# Substitutions in an antibody Fv modeled against IscA

The target was the Fe-S cluster assembly iron-binding protein IscA from Catenuloplanes.

Target sequence (its residues carry no prefix): MFMVTGNAAEVIRRLAERERAPSGAGLRIAADPRAGELTVGLSPRPSQGDTVLQAGGAYLFLCPVALQALDDKALDATMTEDGDVDFVMADQPR

Starting Fv (heavy chain H: and light chain L:, each numbered sequentially): VH: QITLKESGPTLVKPTQTLTLTCTVSGFEMDFIIINWIRQPPGKALEWLGVIFVLGGKRYNAAFMSRLTITKDNSKNQVVLTMNNMDPVDTATYYCARLRNYNNRKYLNYWGQGTLVTVSS VL: DIQMTQSPSSLSASVGDRVTITCKASQDIDDYLAWYQQKPGKAPKLLIYDASSLKTGVPDRFSGSGYGTDFTFTISSLQPEDIATYFCQQHLNDSITFGQGTKLEIK

Co-folded model of the target and the binder:
């Protein structure tokens, strides 16, 4: 199962506040299978077919392809003093 | 504490195939987008290509006929293969990690670079 | 492909001088522009992202501005350690392109 670290949840929450996102906004992770890319960005709501996760007061929206690709992974994040955000994936601790 | 390190330095003869390995350390994650960039002596940077998280690839059109980028997530390694090397391909080759959030993409970590010399 | 034309190609200045480097994109790239510093014998280092945002730890004498096609990188008071080649980079689309670079020397 995809897992979200407390640090990542905090970064998502701060990002939504900074950008004045509507209530219920979350981080959306989507895939472009033709490009082989995962895209990450703030979304005001889930898209149809998304799986919705809630962790540490943050919402995540995973498209079906992303959910399958990230199975058994953990999302972590950093935020710099300048407010720049970097999301990373890791294997889950056992 | 994220580090990138290219294999080498490497000496190849004209027409031979170059293989370079970029090893990523300090990351425990599969969310790594690696670019290869080269810099001929005294010249500008040339982007070669990228491999994305799900294995999708893009290559600079000038090199795409002889360029292959692959990755092995279990070893945190990305491999550049370039066929039919020529003396003009002599350069320092870099791997660099692409940061991607909200489609804003820039190279936030670079390897130290490795010299590739192509000569008879 | 989006071409980046950087000028000047080389520049000599004295310590304390204001230095300006420009980068022009062949098409509108909004603020999808980064500036890198490459000291002799070393890999490039990111200084500025999103045209004007300083990376943490970069001195205040460095700045960037611009939107669309015309971008400016400035060193407000040149220091001896600023000897380097400076590159711009666009990332509006999936293909990365760099400016040709500006070699900065101290006179």
């Amino acid at each position: 199962m995809f897992m979200v670290t407390g640090n990542a949840a905090e970064v998502i929450r701060r990002l939504a506040e900074r950008e004045r996102a509507p209530s219920g906004a979350g981080l959306r992770i989507a895939a472009d299978p033709r490009a082989g890319e995962l895209t990450v960005g703030l979304s005001p709501r889930p898209s149809q077919g998304d799986t919705v996760l809630q962790a540490g007061g943050a919402y995540l929206f995973l498209c079906p392809v992303a959910l399958q690709a990230l199975d058994d992974k953990a999302l972590d994040a950093t935020m710099t003093e300048d407010g720049d955000v970097d999301f990373v994936m890791a294997d889950q601790p056992r | 504490q994220i580090t990138l390190k290219e294999s080498g330095p490497t000496l190849v003869k004209p027409t031979q195939t170059l293989t370079l390995t970029c090893t990523v350390s300090g990351f425990e994650m599969d969310f790594i987008i690696i670019n290869w960039i080269r810099q001929p002596p005294g010249k500008a940077l040339e982007w070669l290509g990228v491999i994305f998280v799900l294995g999708g690839k893009r290559y600079n059109a000038a090199f795409m006929s002889r360029l292959t980028i692959t990755k092995d997530n279990s070893k945190n390694q990305v491999v550049l293969t370039m066929n039919n090397m020529d003396p003009v391909d002599t350069a320092t080759y870099y791997c660099a990690r692409l940061r991607n959030y909200n489609n804003r993409k820039y190279l936030n970590y670079w390897g130290q670079g490795t010299l590739v010399t192509v000569s008879s | 492909d989006i071409q980046m034309t950087q000028s000047p190609s080389s520049l000599s200045a004295s310590v304390g001088d204001r230095v300006t480097i420009t980068c022009k994109a062949s098409q509108d790239i909004d603020d999808y522009l980064a500036w890198y510093q490459q000291k002799p014998g070393k890999a490039p280092k990111l200084l500025i992202y999103d045209a004007s945002s300083l990376k943490t730890g970069v001195p205040d004498r460095f700045s960037g501005s611009g939107y669309g096609t015309d971008f400016t990188f400035t060193i407000s008071s040149l220091q001896p350690e600023d000897i380097a080649t400076y590159f711009c980079q666009q990332h509006l689309n999936d293909s990365i392109t760099f400016g040709q670079g500006t070699k900065l020397e101290i006179k």

All structures and binding outcomes here were computed, and none was measured.

## Mutant 1: H:E28Q, H:V53A and L:T56R

H:Glu28 grazed Met89, Ala90 and Asp91, H:Val53 rested against Leu38, and L:Thr56 hydrogen-bonded to Asp82. Modeling suggested that the three substitutions left binding about where it had been, so the starting design was kept. The mutant could not be placed reliably on the target, and it remained unclear whether each change was harmless or their effects canceled.

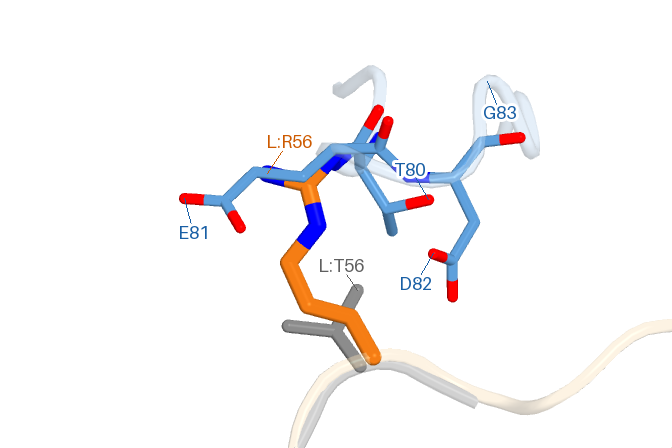
L:T56R, overlaid on the earlier design's pose, with the old side chain gray, the new one orange and target residues Thr80 to Gly83 blue. Throughout, dashed lines are the polar contacts of just the one model drawn; only those that persist from model to model count as bonds in the text.

## Mutant 2: H:R99D

H:Arg99, in CDR-H3, formed a salt bridge with Asp84 and a hydrogen bond to the Val85 backbone. With aspartate there, predicted affinity went down. The new geometry was uncertain, but reversing the charge probably turned attraction to Asp84 into repulsion.

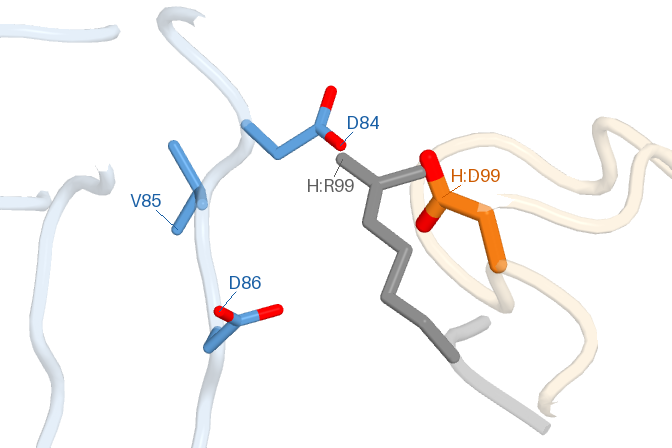
H:R99D beside Asp84, Val85 and Asp86.

## Mutant 3: H:R97V, H:N102V and H:Y106R

In the same loop, H:Arg97 paired with Asp86, H:Asn102 shared a backbone hydrogen bond with Val40, and H:Tyr106 hydrogen-bonded to Asp84. Computed affinity after these substitutions stood below that of the best design so far. No dependable structure emerged. Losing the Asp86 salt bridge was a plausible cost, though the three effects could not be separated.

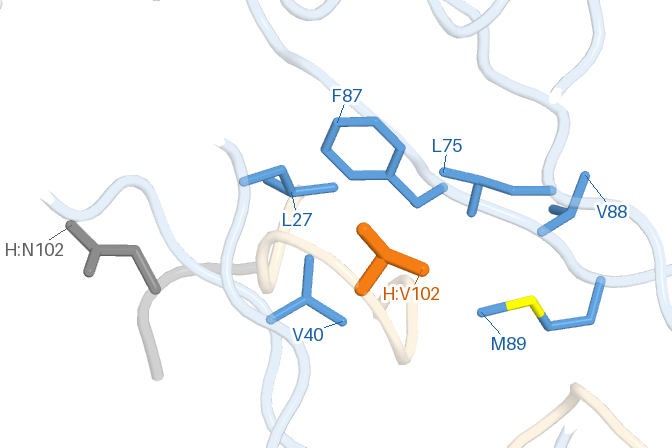
H:N102V, overlaid on the earlier design's pose, with Leu27, Val40 and Phe87.

## Mutant 4: H:F27L and H:L54F

H:Phe27, in CDR-H1, lay against Val88. H:Leu54, in CDR-H2, touched Gly36 and Leu38 and made a backbone hydrogen bond with Gly36. Set against the best design so far, the mutant was predicted to bind more weakly. Its contacts were unresolved, but leucine may have covered Val88 less well, or a rigid ring may have fitted poorly beside Gly36.

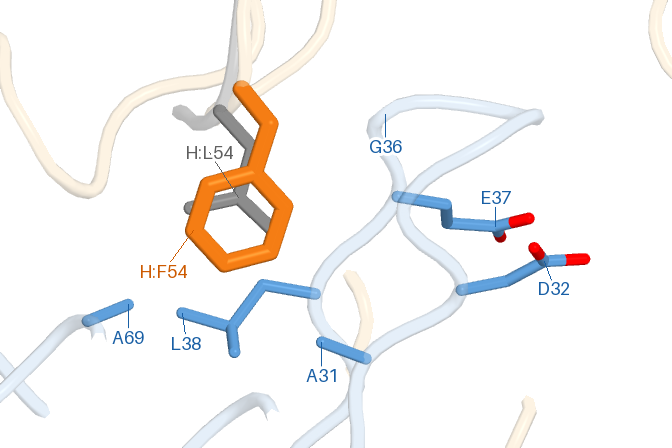
H:L54F near Gly36, Glu37 and Leu38.

## Mutant 5: H:M29S, H:N102I and L:D94R

H:Met29 contacted Val88, Met89 and Ala90, H:Asn102 bonded to the Val40 backbone, and L:Asp94 sat near the similarly charged Glu37. The model suggested that these substitutions loosened binding, and it gave no trustworthy arrangement. Any relief of charge repulsion was apparently outweighed. Both mutants with a branched, nonpolar residue at H:102 had now lost ground, although neither isolated that change.

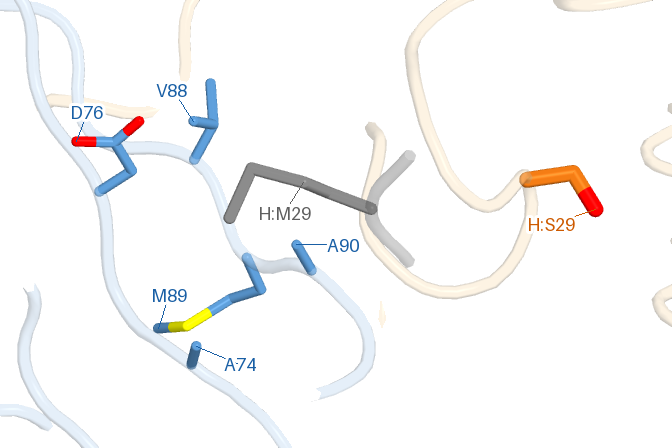
H:M29S, overlaid on the earlier design's pose, near Val88, Met89 and Ala90.

## Mutant 6: H:L54D and H:R99Y

H:Leu54 sat against Gly36 and Leu38, while H:Arg99 held Asp84 and the Val85 backbone. Predicted affinity fell when both were replaced. With the new contacts uncertain, chemistry offered two possible reasons: aspartate suited the nonpolar Leu38 poorly, and tyrosine could not form a salt bridge.

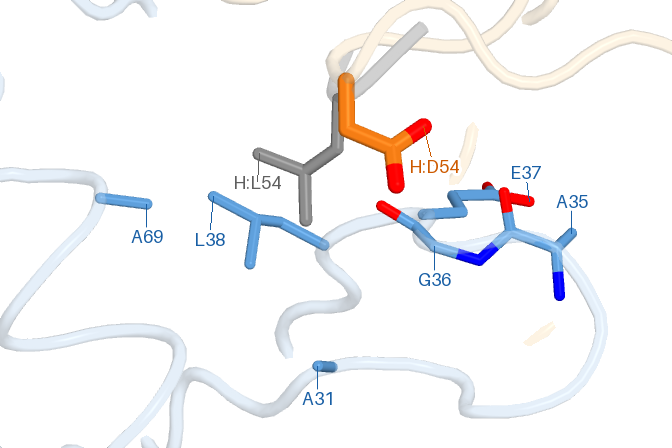
H:L54D near Ala35, Gly36, Glu37 and Leu38.

## Mutant 7: H:F31R and L:Y49H

H:Phe31 covered Leu38, Val40 and Met89, and the framework residue L:Tyr49 leaned on Asp84. Expected affinity after the two substitutions lay below that of the best design so far. The complex was poorly defined. Placing a charged arginine among nonpolar side chains may have been costly, but the histidine could also have contributed.

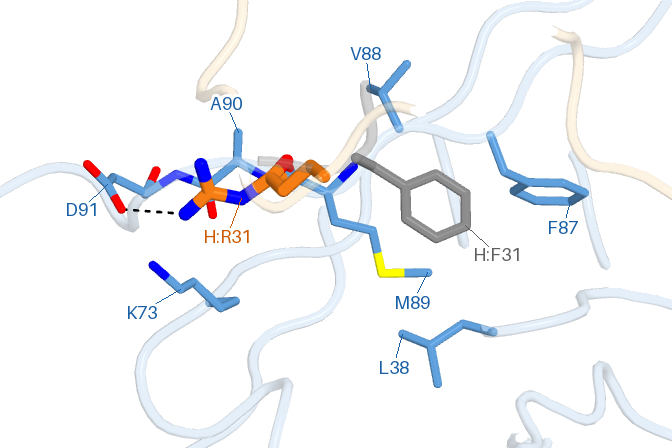
H:F31R with Leu38, Lys73, Phe87 and Met89.

## Mutant 8: H:F31I and H:L54Y

Both original residues touched Leu38, with H:Phe31 also reaching Val40 and Met89, and H:Leu54 reaching Gly36. Compared with the best design so far, this mutant was the weaker predicted binder. It had no reliable structure, but the result hinted that shape mattered around Leu38, since both replacements still offered ample nonpolar surface.

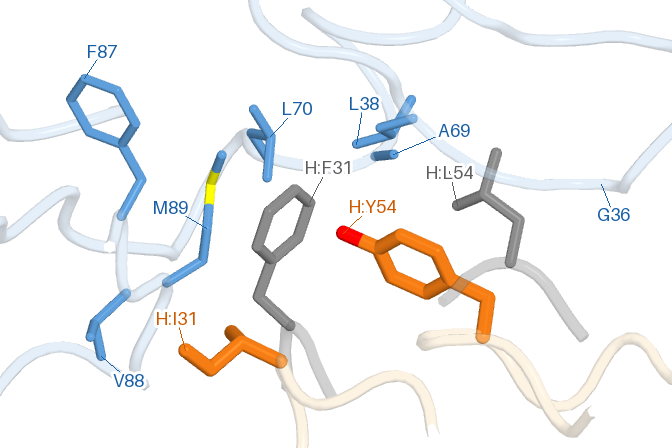
H:L54Y and H:F31I around Gly36, Leu38, Phe87 and Met89.

## Mutant 9: H:F52A

The ring of H:Phe52, in CDR-H2, lay against Glu37. Modeling suggested that trimming it to alanine made little difference to binding, and the substitution was not kept. Although the new contacts could not be established, the ring seemed to have contributed little on balance.

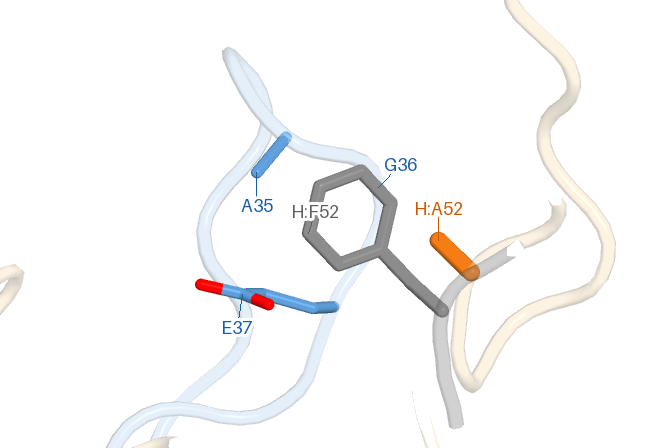
H:F52A beside Ala35, Gly36 and Glu37.

## Mutant 10: H:L54G

This substitution removed the H:Leu54 side chain from its place against Gly36 and Leu38. Computed affinity dropped, and no clear binding arrangement was found. Glycine can still form backbone hydrogen bonds, so the likely cost was lost packing or a more flexible loop. The starting Fv remained the best design so far.

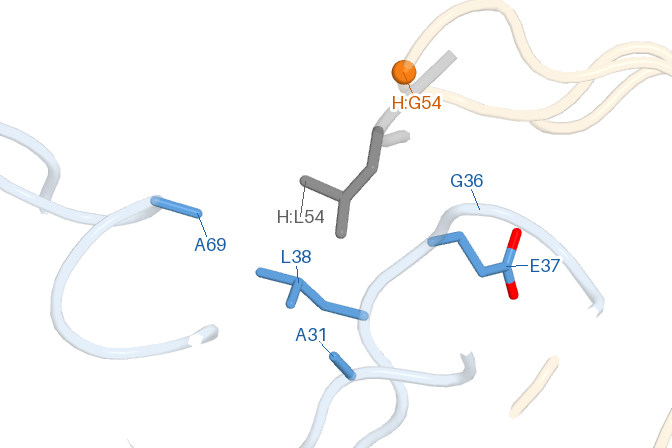
H:L54G near Gly36, Glu37 and Leu38.

## Mutant 11: H:M29L

H:Met29 lay along Val88, Met89 and Ala90. Predicted affinity with leucine stood about level with that of the best design so far, which was retained. The leucine made no consistent target contact, and a hydrogen bond from H:Asn108 to Asp86 also disappeared. Neither that bond nor the methionine's packing therefore seemed essential.

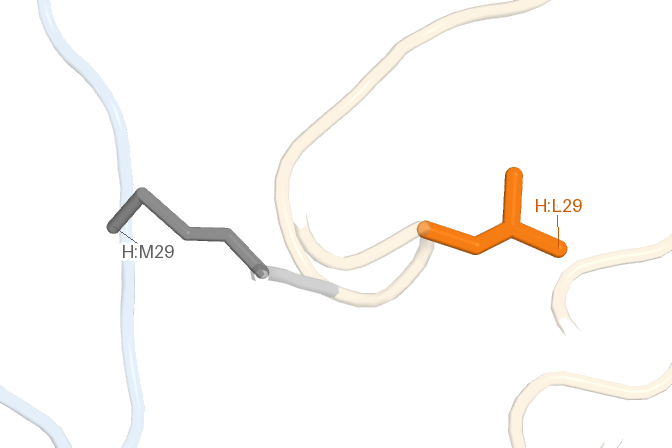
H:M29L, with the old binder overlaid on the new pose and no target residue near enough to draw.

## Mutant 12: H:F52Y

This substitution added a hydroxyl to the H:Phe52 ring that rested on Glu37. Against the best design so far, the mutant was predicted to bind more tightly, and it was carried forward.

H:Tyr52 kept the Glu37 contact and also reached Ala35. Elsewhere, L:Lys55 gained a salt bridge with Asp84, while H:Met29 lost contact with Val88. The benefit may have come from the longer reach, from a small shift of the whole interface, or from both.

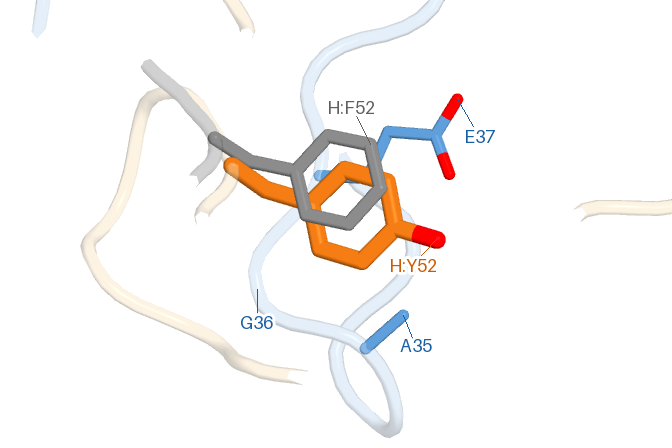
H:F52Y beside Ala35, Gly36 and Glu37.

## Mutant 13: H:E28P, H:F31S and H:Y101F

In the updated design, H:Glu28 touched Ala90 and lay near the negative Asp91. H:Phe31 contacted Leu38, Val40 and Phe87 through Met89, while H:Tyr101 sat among Leu15, Val40, Gly41 and Phe87. The modeled complex suggested that the substitutions tightened binding greatly, and all three were kept.

H:Pro28 and H:Ser31 both rested on Val88, and the serine hydrogen-bonded to the Met89 backbone. H:Phe101 retained the tyrosine's contacts and added Leu27. H:Arg99 switched its salt bridge from Asp84 to Asp86, and H:Asn102 gained a hydrogen bond to the Leu42 backbone. The packing of H:Asp30 against Lys73 and one hydrogen bond from L:Thr56 to Asp82 were lost.

Each substitution had a plausible benefit. Proline removed a repulsive charge, serine satisfied a backbone group, and phenylalanine spared a nonpolar pocket from housing a hydroxyl. None was tested alone, so the credit belonged to the set.

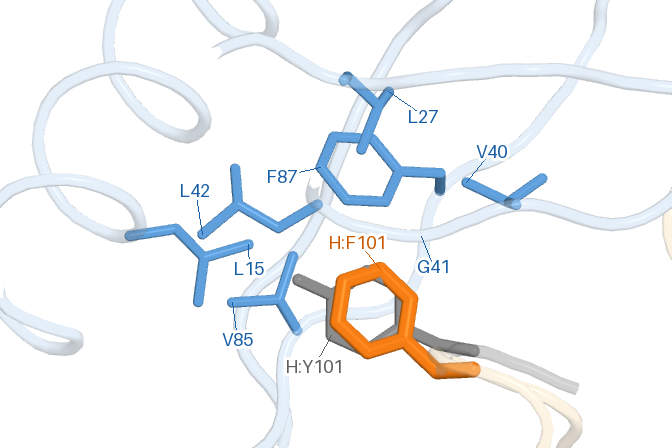
H:Y101F among Leu15, Leu27, Val40, Gly41 and Phe87.

## Mutant 14: H:G55D and L:K55R

H:Gly55 only brushed Gly36, and L:Lys55, in CDR-L2, now formed a salt bridge with Asp82. Predicted affinity went up, and both substitutions were carried forward. H:Asp55 still made only marginal contact, whereas L:Arg55 kept the salt bridge and also pressed against Asp82. Arginine's broad guanidinium group was thus the more visible explanation, though an effect of the aspartate could not be excluded.

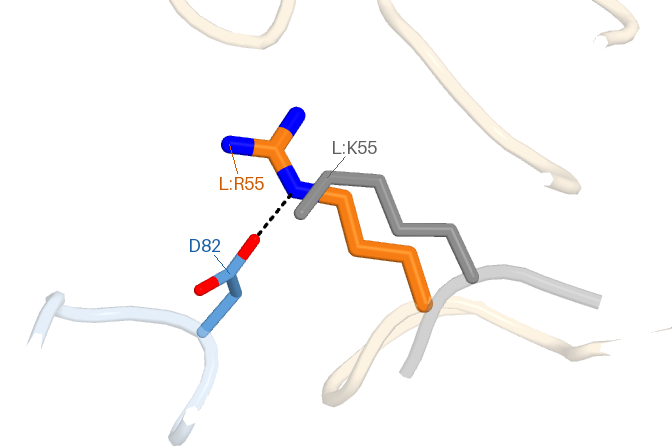
L:K55R beside Asp82.

## Mutant 15: H:F27P and H:N100I

H:Phe27 lay across Asp86 and Val88, while H:Asn100 skimmed Glu37, Thr39 and Val40. Computed affinity after these substitutions stood far below that of the best design so far.

H:Pro27 kept only Val88, and H:Ile100 made little contact. H:Pro28 and H:Ser31 gained packing against Ala90 and Met89, respectively, but the serine lost its hydrogen bond to the Met89 backbone. A second consecutive proline may have distorted CDR-H1, or isoleucine may have disturbed CDR-H3.

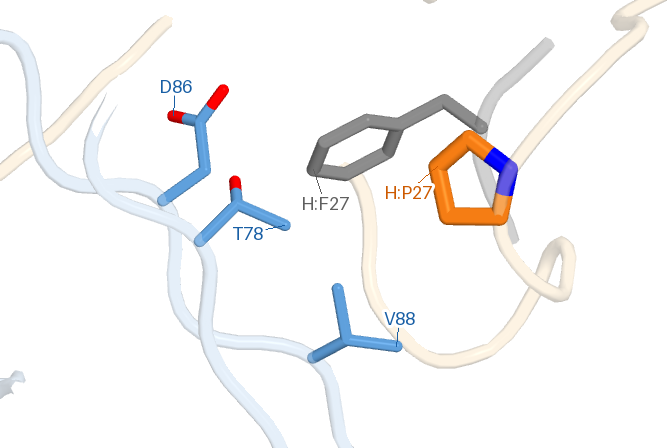
H:F27P with Thr78, Asp86 and Val88.

## Mutant 16: H:L54Y and H:D55Y

H:Leu54 still touched Leu38 and Gly36 and bonded to the Gly36 backbone, while H:Asp55 hardly reached the target. Relative to the best design so far, the double tyrosine mutant was expected to bind far more weakly.

H:Tyr54 retained Leu38 but lost both interactions with Gly36, and H:Tyr55 found no stable partner. L:Asp94 no longer lay near Glu37, which evidently did not compensate. The bulky rings probably kept the two backbones from approaching closely.

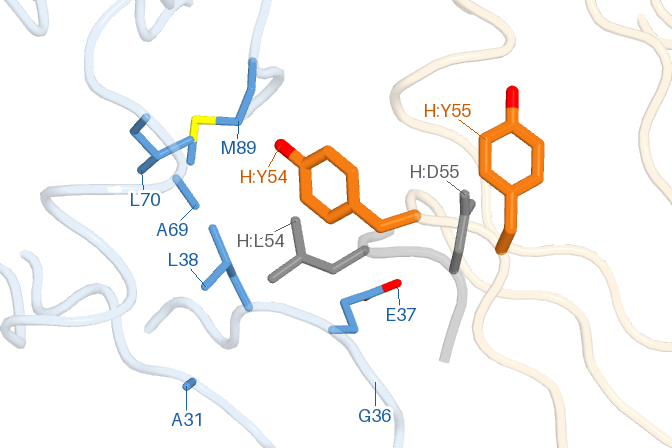
H:L54Y and H:D55Y near Gly36, Glu37 and Leu38.

## Mutant 17: H:S31L and H:R99N

H:Ser31 touched Val88 and bonded to the Met89 backbone. H:Arg99 rested on Asp84, bonded to the Val85 backbone and paired with Asp86. Predicted affinity fell sharply on replacing them.

H:Leu31 contacted Phe87, Val88 and Met89 without the hydrogen bond, and H:Asn99 had no lasting contact. H:Asp30 gained packing against Met89 and L:Arg55 a salt bridge with Asp84, but these apparently could not replace the lost polar anchors.

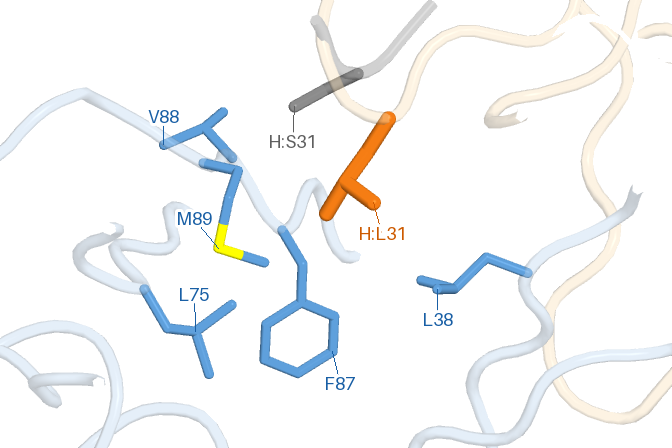
H:S31L near Leu38, Phe87, Val88 and Met89.

## Mutant 18: H:Y52M and H:Y106R

H:Tyr52 by now rested only on Glu37, and H:Tyr106 hydrogen-bonded to Asp84. The modeled complex suggested that this pair tightened binding, and both substitutions were kept.

H:Met52 preserved the Glu37 contact, while H:Arg106 formed a salt bridge with Asp84. Another positive charge plausibly suited this acidic stretch, although the methionine's share was unknown. H:Y106R had also appeared in mutant 3, a reminder that an unfavorable combination does not rule out each of its members.

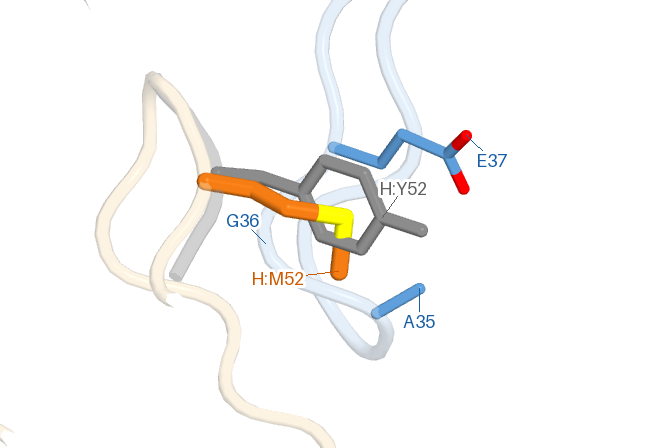
H:Y52M beside Ala35, Gly36 and Glu37.

## The resulting design and what the predictions favor

Mutant 18 was the best design overall, with far stronger predicted binding than the starting Fv. It carried H:E28P, H:F31S, H:F52M (by way of tyrosine), H:G55D, H:Y101F, H:Y106R and L:K55R.

Final sequence: VH: QITLKESGPTLVKPTQTLTLTCTVSGFPMDSIIINWIRQPPGKALEWLGVIMVLDGKRYNAAFMSRLTITKDNSKNQVVLTMNNMDPVDTATYYCARLRNFNNRKRLNYWGQGTLVTVSS VL: DIQMTQSPSSLSASVGDRVTITCKASQDIDDYLAWYQQKPGKAPKLLIYDASSLRTGVPDRFSGSGYGTDFTFTISSLQPEDIATYFCQQHLNDSITFGQGTKLEIK

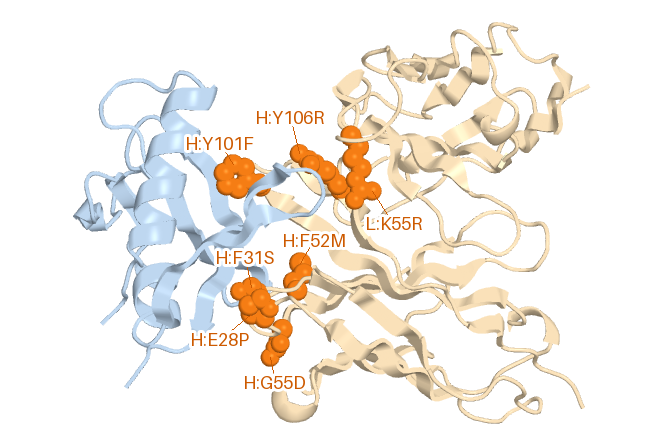
The whole final complex, with the target pale blue, the binder pale orange and side chains that differ from the start as orange spheres.

The predictions favored positive side chains facing the target's acidic stretch: L:Arg55 at Asp82, H:Arg106 at Asp84, and H:Arg97 and H:Arg99 at Asp86. Alongside these, they favored a nonpolar aromatic ring at H:101, in the pocket of Leu15, Leu27, Val40 and Phe87, with H:Phe27 and H:Pro28 covering Val88.

They also favored hydrogen bonds to the target's backbone, from a small polar serine at H:31 to Met89, from H:Asn102 to Val40 and Leu42, and from the backbones of H:Leu54 and H:Gly56 to Gly36. Positions H:29 and H:52 appeared more tolerant of change.

The clearest things to avoid, each tested alone, were reversing the charge at H:99 and removing the side chain at H:54. With less certainty, because they came in combinations, the predictions also disfavored neutral replacements at H:99, aromatic or acidic residues at H:54, arginine or branched nonpolar residues at H:31, valine or isoleucine at H:102, and loss of the ring at H:27.